Mutating a minibinder against a Knr4/Smi1-like domain

The target was a Knr4/Smi1-like domain-containing protein from Bacteroidota.

Target sequence: MTNNFKNKVDSYLSSEIGKLFIRYKNDAKDIDYTEKELGITIDDALKYVLLTYGGAYIGVDLSPCSKDPNNKNQETILDYTKSIRDYYKETNVCHSIQSGYVISIEGNGDIIFIDSENKVKIFYHDTNEEELLAKNFESFIIDSISIV

Starting binder sequence: MKIMEKLKKFFSEKERLEVLEELKKQNEEGKFKDMEPEQVLRQYFAVMSKNLNKEQMIKLAEIILEEYKKYEKEGGSIYDFGEYLLSN

Computed backbone of the complex, before any changes:
């Protein structure tokens, strides 16, 4: 994780508006459990955000690894990734998700995920197409919060 | 009510009452008792912003902060703010 990423995210979430976007601080044990259950290594910059700010809104609504005790219906990265892998395996689309993990669900059902090469992608449920959004998580978030 | 007019873009009347009931339930269960005011506002926002898009998230946050500043200046308690915001 670069200092540029850390400084930009910290500045964004320390602003008067940005403070409202902070969520339940995740526990490292839930991140470790997610990695083991999915057979993945979660990006270090994403781990920083989850441990410090939870599944915060930083231009994108991030899924957490730890459930907020005050939100009993909350879905996690683990919950979403398991269900999405099963669904798209059955329908034989979005092959990259089988070794990747979901980091956000758009309101229309499109998924934002990280593949086995640590690239950030979106899968469009209407057209069954994958699109590269960013070369990595840090670039994705920096661009997302720069647009406002 | 000006608050109600601002919130119409984010909630149907049914959705507003559902959010209000959820916030009242959390408060009655003591979920907020150990939270600082800022943490309570984050919880209000988290409950209210479910299923909002990026533009709506930002606009709702602006409304919540603007209205809380007025409410606090008048001596309002953070624990009553949810009802103030969603009932007016």
């Amino acid at each position: 994780m670069t200092n540029n990423f850390k400084n930009k995210v910290d500045s964004y979430l320390s602003s008067e508006i940005g403070k409202l976007f902070i969520r339940y601080k995740n526990d490292a044990k839930d991140i470790d459990y997610t990695e083991k259950e999915l057979g993945i290594t979660i990006d270090d910059a994403l781990k920083y955000v989850l441990l410090t700010y939870g599944g915060a809104y930083i231009g994108v609504d991030l899924s957490p690894c730890s459930k907020d005790p005050n939100n009993k219906n909350q879905e996690t990265i683990l919950d979403y990734t398991k269900s999405i892998r099963d669904y798209y395996k059955e329908t034989n689309v979005c092959h990259s998700i089988q070794s990747g993990y979901v980091i956000s669900i758009e309101g229309n059902g499109d998924i934002i995920f990280i593949d086995s090469e640590n690239k950030v992608k979106i899968f469009y449920h209407d057209t069954n197409e994958e699109e590269l959004l960013a070369k990595n998580f840090e670039s994705f978030i920096i661009d997302s919060i720069s647009i406002v | 009510m000006k608050i109600m007019e601002k919130l119409k873009k984010f909630f149907s009347e049914k959705e507003r009452l559902e959010v209000l009931e959820e916030l009242k339930k959390q408060n009655e269960e003591g979920k907020f008792k150990d939270m600082e005011p800022e943490q309570v506002l984050r919880q209000y926002f988290a409950v209210m912003s479910k299923n909002l898009n990026k533009e709506q998230m930002i606009k709702l946050a602006e409304i919540i902060l603007e209205e809380y500043k007025k409410y606090e200046k008048e001596g309002g308690s953070i624990y009553d703010f949810g009802e103030y915001l969603l009932s007016n």

Every structure and binding outcome described here came from prediction, and none from measurement.

The first step combined I58S and E62H in binder helix 4, and predicted binding was reduced relative to the starting design, which remained the baseline. I58 had grazed target F21 and V148, whereas serine only brushed target Y57. H62 lay against target I17, as the glutamate had. Binder F45 also lost contact with target R23, and binder L65 with target L20. Removing a hydrophobic side chain may have loosened the interface, but the two mutations could not be judged separately.

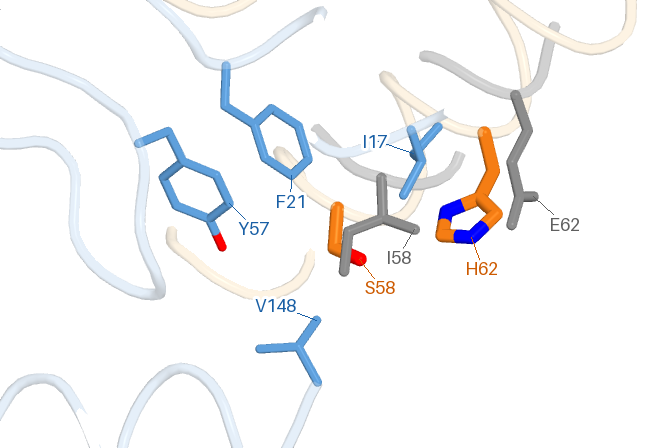
Binder I58S and E62H with target I17, F21, Y57 and V148, showing old side chains in gray, new ones in orange and target residues in blue. In every panel, a dashed line is a polar contact in that particular model; the text goes by what most predictions agree on, which may be fewer bonds.

K54H, also in helix 4, left predicted binding essentially unchanged and was not kept. The lysine had rested on target Y57 and hydrogen-bonded to the backbone of target S144. Histidine stayed against Y57 and bonded to it instead, while binder I58 settled onto target F21. The exchange appeared to be an even one.

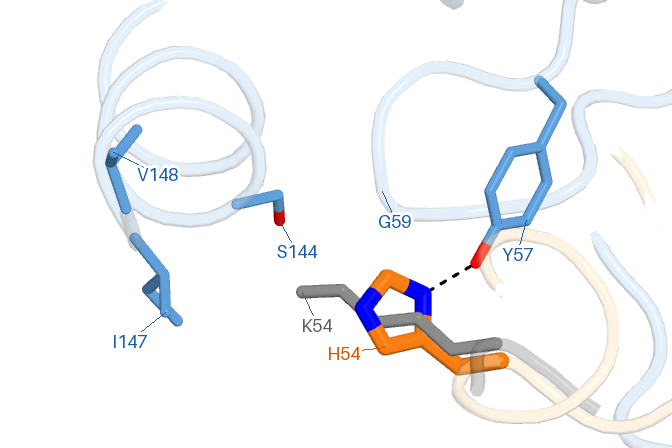
Binder K54H beside target Y57, G59, S144 and V148.

With R42Q in helix 3, the design ranked about the same, and the baseline stood. Glutamine preserved the arginine's hydrogen bond to the backbone of target K19 and its contact with target L20. The shorter side chain no longer reached target I22, at no evident cost in this background.

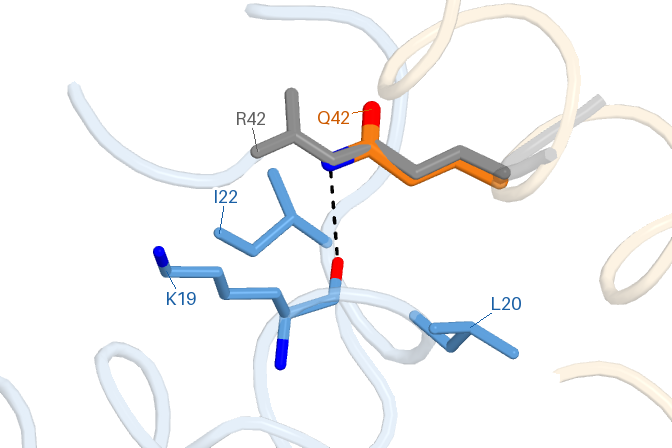
Binder R42Q with target K19, L20 and I22.

A46Q, a turn further along helix 3, improved predicted binding and entered the baseline. Both alanine and glutamine lay against target R23, although binder F45 now lost its own contact with that arginine. The longer, polar side chain may have been a better neighbor for a charged residue, but the contacts did not establish this.

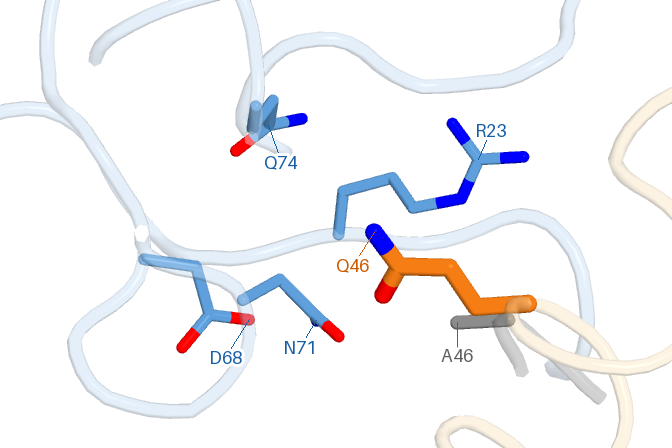
Binder A46Q near target R23, D68, N71 and Q74.

The next step paired K31Q with A61Y, ranked far worse and was discarded. In the baseline, the binder's loop residue K31 had touched target N70, and A61 in helix 4 had sat against target I17 and F21. The variant could not be placed reliably on the target, so its contacts were unknown. Tyrosine plausibly overfilled a space suited to a methyl group, although K31Q could have contributed.

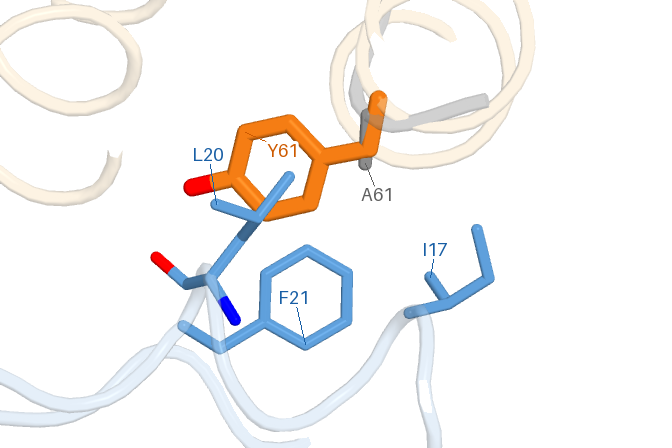
Binder A61Y, with the variant laid onto the earlier pose, beside target I17, L20 and F21.

K54G made little difference to predicted binding, and the lysine was retained. In this baseline it had contacted target Y57, G59 and V148 and bonded to the backbone of target S144, whereas glycine made only glancing contact with Y57. That the whole side chain was dispensable suggested that its contacts did little more than repay the cost of confining a flexible, charged group.

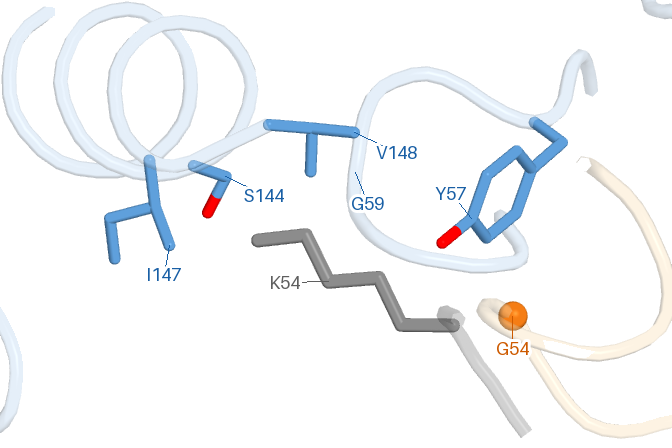
Binder K54G beside target Y57, G59, S144 and V148.

L65F in helix 4 was computed to be strongly unfavorable and was dropped. Leucine had fitted against target E16, I17 and L20, and phenylalanine kept the first two but lost L20. Since both side chains are hydrophobic, shape was the likelier problem: a flat, rigid ring may have been unable to follow the surface of the target helix.

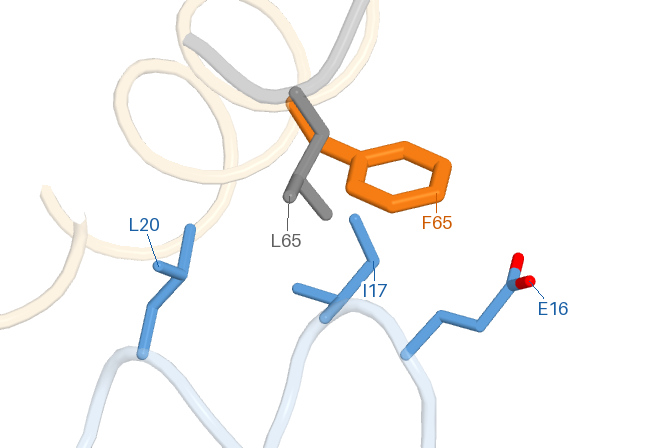
Binder L65F with target E16, I17 and L20.

R42M sharply reduced predicted binding, so arginine stayed. No trustworthy model of the complex emerged for this variant. The methionine side chain cannot donate the hydrogen bond that both arginine and glutamine had made to the backbone of target K19, which suggested that this bond helped to locate helix 3 on the target.

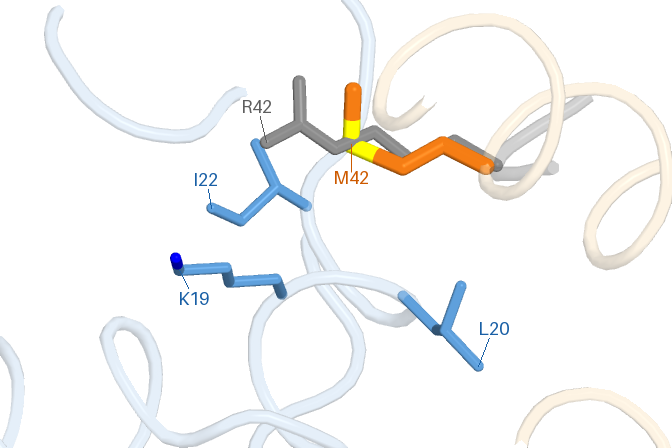
Binder R42M with target K19, L20 and I22.

K54H was then tried on the baseline carrying Q46, where it ranked better and was adopted. Histidine again hydrogen-bonded to target Y57, and it lay against both that ring and target V148, giving up the lysine's contacts with target G59 and S144. Elsewhere, binder M35 met target N70 and binder E38 left target K19. A compact ring able to form hydrogen bonds may have suited this partly nonpolar site, but the earlier neutral result showed that the benefit depended on the background.

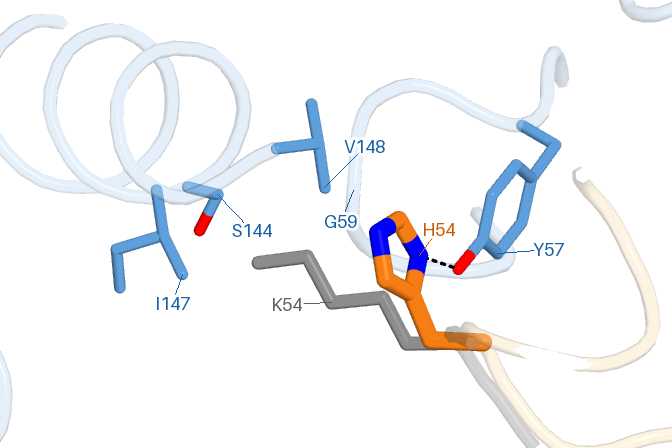
Binder K54H near target Y57, G59, S144, I147 and V148.

Predicted binding was about the same after L65M, which was not carried forward. Methionine lost the leucine's contact with target E16 but held target I17 and L20, and binder I64 also came against L20. Set beside the phenylalanine result, this suggested that the position needed a nonaromatic, hydrophobic side chain able to reach both I17 and L20.

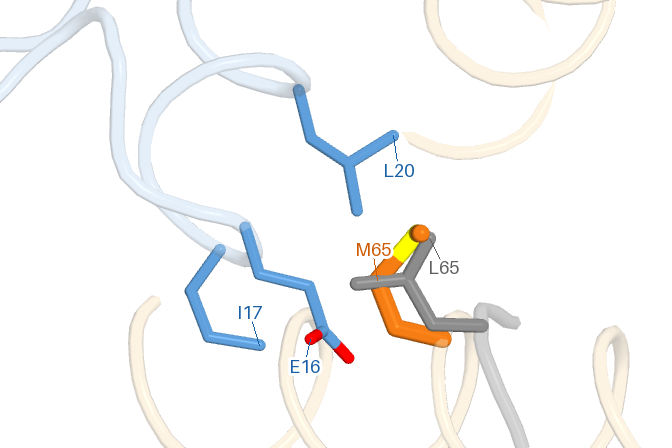
Binder L65M with target E16, I17 and L20.

Q43N in helix 3 was expected to reduce affinity and was rejected. Glutamine had hydrogen-bonded to N71 in a target loop. Asparagine, which carries the same amide on a chain shorter by one methylene, made no lasting contact with the target, probably for lack of reach. Binder Q46, which also bonded to N71 in this baseline, lost that bond as well.

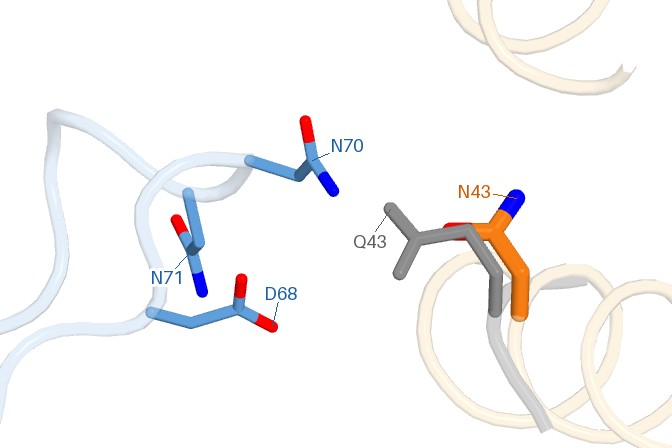
Binder Q43N near target D68, N70 and N71.

Together, M57K and E62K in helix 4 were computed to be roughly neutral, and neither was kept. Binder K57 retained the methionine's contact with target Y57 and added a salt bridge to target D61, while K62 touched target I17 as the glutamate had. Binder Q43 and Q46 both lost their hydrogen bonds to target N71. The gain and the losses may have canceled.

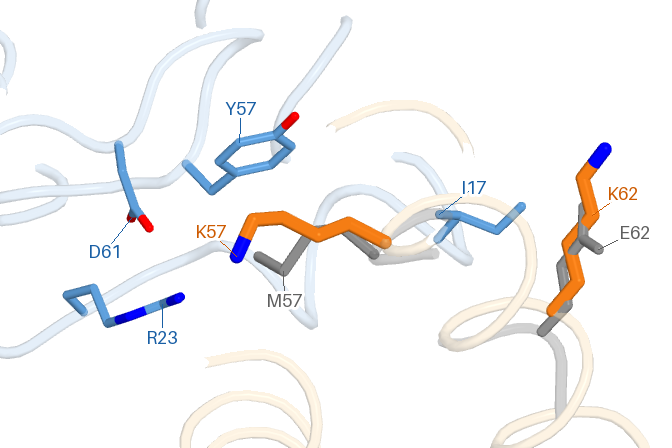
Binder M57K and E62K with target I17, R23, Y57 and D61.

K33D, in a binder loop, ranked worse and left the baseline as it was. Neither residue had a persistent contact with the target. Binder E38 regained target K19, but binder M35 parted from target N70, and the bonds from binder Q43 and Q46 to target N71 disappeared. Reversing the charge may have acted indirectly, by shifting the part of the binder that faced this target loop.

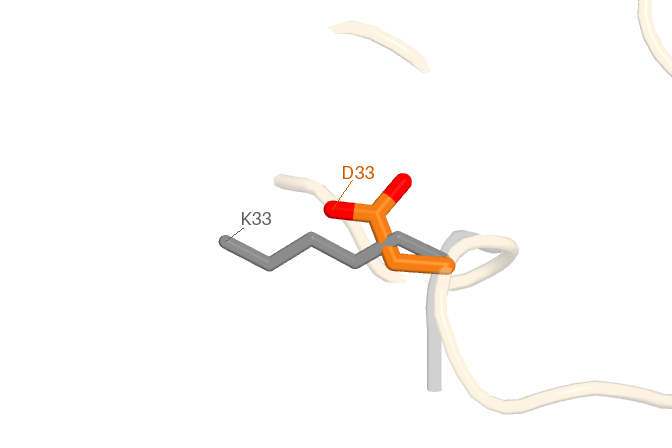
Binder K33D, with no target residue near enough to be drawn.

When R42Q was repeated on the baseline carrying Q46 and H54, predicted binding was reduced, and arginine remained. As before, glutamine kept the bond to the backbone of target K19 and the contact with target L20, while losing target I22. Arginine's reach may have mattered more here, but the contacts did not explain why the two backgrounds differed.

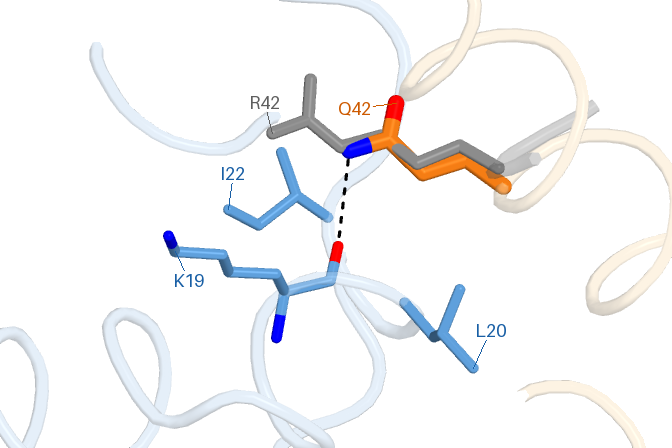
Binder R42Q beside target K19, L20 and I22.

M57W was computed to be unfavorable and was set aside. Where methionine had touched target Y57, tryptophan spread across target F21, Y57, G59, V60 and D61. Binder F45 and S49 also gained contacts with target Y57, and binder H54 with target G59. However, H54 lost its hydrogen bond to that tyrosine, and binder Q43 and Q46 lost theirs to target N71. The bulky ring seemed to enlarge the contact surface at the expense of polar interactions elsewhere.

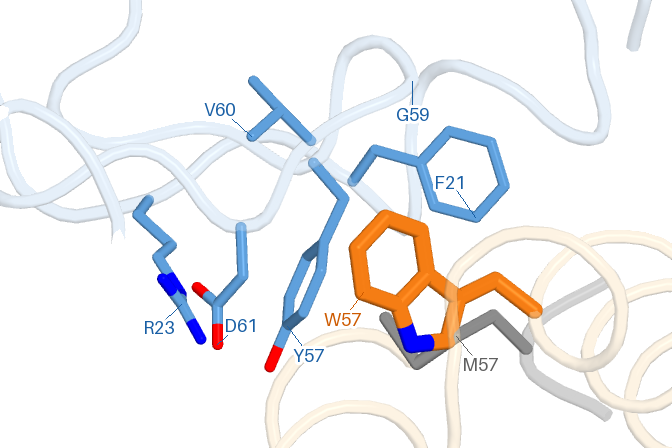
Binder M57W with target F21, Y57, G59, V60 and D61.

The binder loop mutations F11I and K31V, made together, were expected to enhance affinity, and both joined the baseline. Position 11 had no stable contact with the target before or after. Valine stayed against target N70, though without the lysine's hydrogen bond to its backbone. Meanwhile, the side chain of binder H54 switched its hydrogen bond from target Y57 to target Y12, and H54 gained a backbone hydrogen bond with Y57 and a contact with target G59. The binder may have seated itself better, but neither mutation could be credited alone.

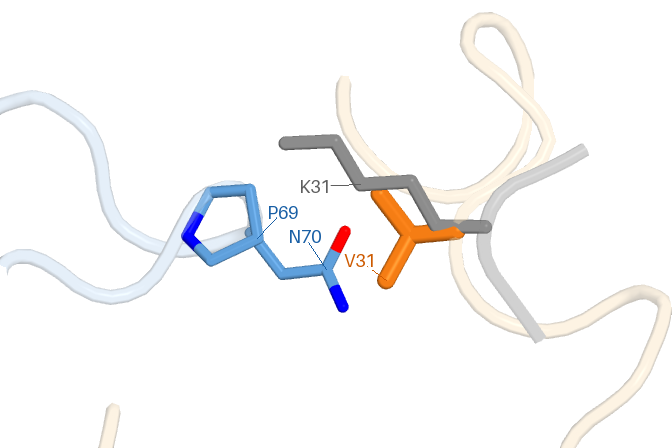
Binder K31V beside target P69 and N70.

On its own, M57K ranked worse than this new baseline and was not adopted. Methionine now touched both target F21 and Y57. Lysine kept Y57 and again formed the salt bridge with target D61, but lost F21. Binder H54 also gave up its newly gained interactions and returned to its earlier bond with target Y57. The charge pair apparently did not make up for these losses.

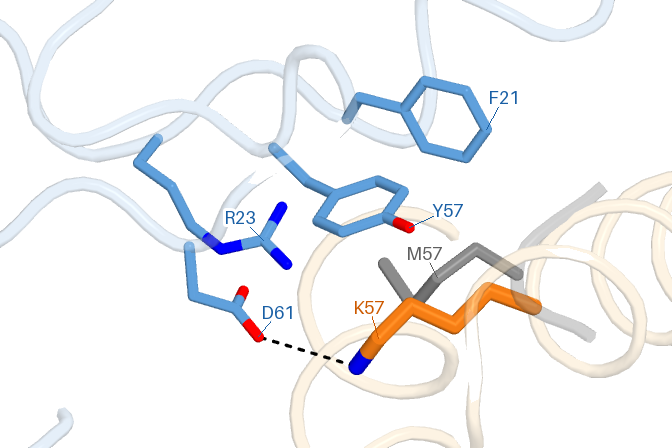
Binder M57K with target F21, R23, Y57 and D61.

Y79K in helix 5 greatly reduced predicted binding and was discarded. Neither tyrosine nor lysine engaged the target consistently, yet binder Q43 lost its hydrogen bonds to target N71 and the backbone of target N70. The tyrosine may have supported the binder's own fold, although the interface contacts alone did not account for so large an effect.

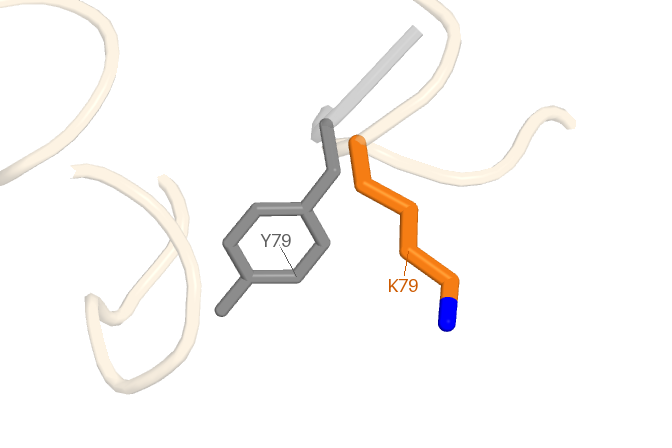
Binder Y79K, with the old binder laid onto the new pose and no target residue near enough to be drawn.

E62K alone was computed to be unfavorable, and glutamate was kept. Both side chains lay against target I17, and the only contact lost was the hydrogen bond from binder Q46 to target N71. The charge reversal may have been responsible, but the local contacts offered no explanation.

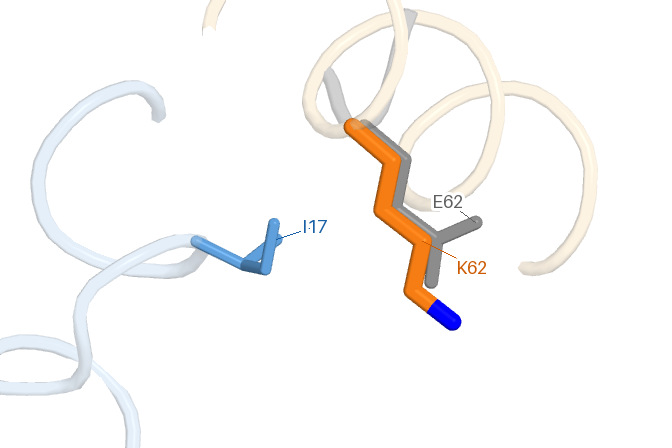
Binder E62K beside target I17.

The best design overall carried F11I, K31V, A46Q and K54H. It ranked far better than the starting binder, and its interface was predicted with confidence.

Final binder sequence: MKIMEKLKKFISEKERLEVLEELKKQNEEGVFKDMEPEQVLRQYFQVMSKNLNHEQMIKLAEIILEEYKKYEKEGGSIYDFGEYLLSN

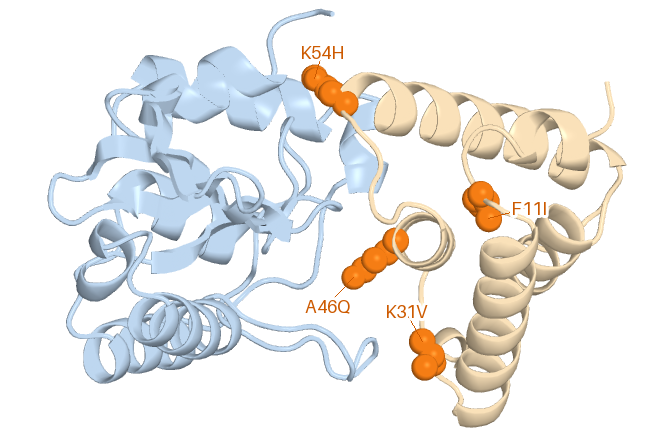
The whole final complex, with the target in pale blue, the binder in pale orange and side chains that differ from the start as orange spheres.

The predictions favored a binder that covered the target's hydrophobic helical patch of I17, L20 and F21 with closely fitting nonpolar side chains, supplied by binder L41, F45, M57, I58, A61 and L65. Leucine or methionine suited position 65, methionine was preferred over lysine or tryptophan as a single change at 57, and alanine remained the safer choice at 61. At the edge of the patch, binder position 62 did best as glutamate, and position 42 appeared to need a hydrogen-bond donor for the backbone of target K19, preferably arginine.

Beyond that patch, the predictions favored histidine at binder position 54, where it could both pack and hydrogen-bond among target Y12, Y57, G59, S144, I145 and V148. They also favored glutamines at binder positions 43 and 46, long enough to reach target N71, and binder V31 beside target N70, tested only together with binder I11. They argued against large aromatic rings at binder positions 57 and 65, and probably 61, against a shorter amide at 43 and against a nonpolar side chain at 42. Charge reversals at binder 33 and 62 and lysine in place of binder Y79 were also disfavored, even though positions 33 and 79 lay outside the modeled interface.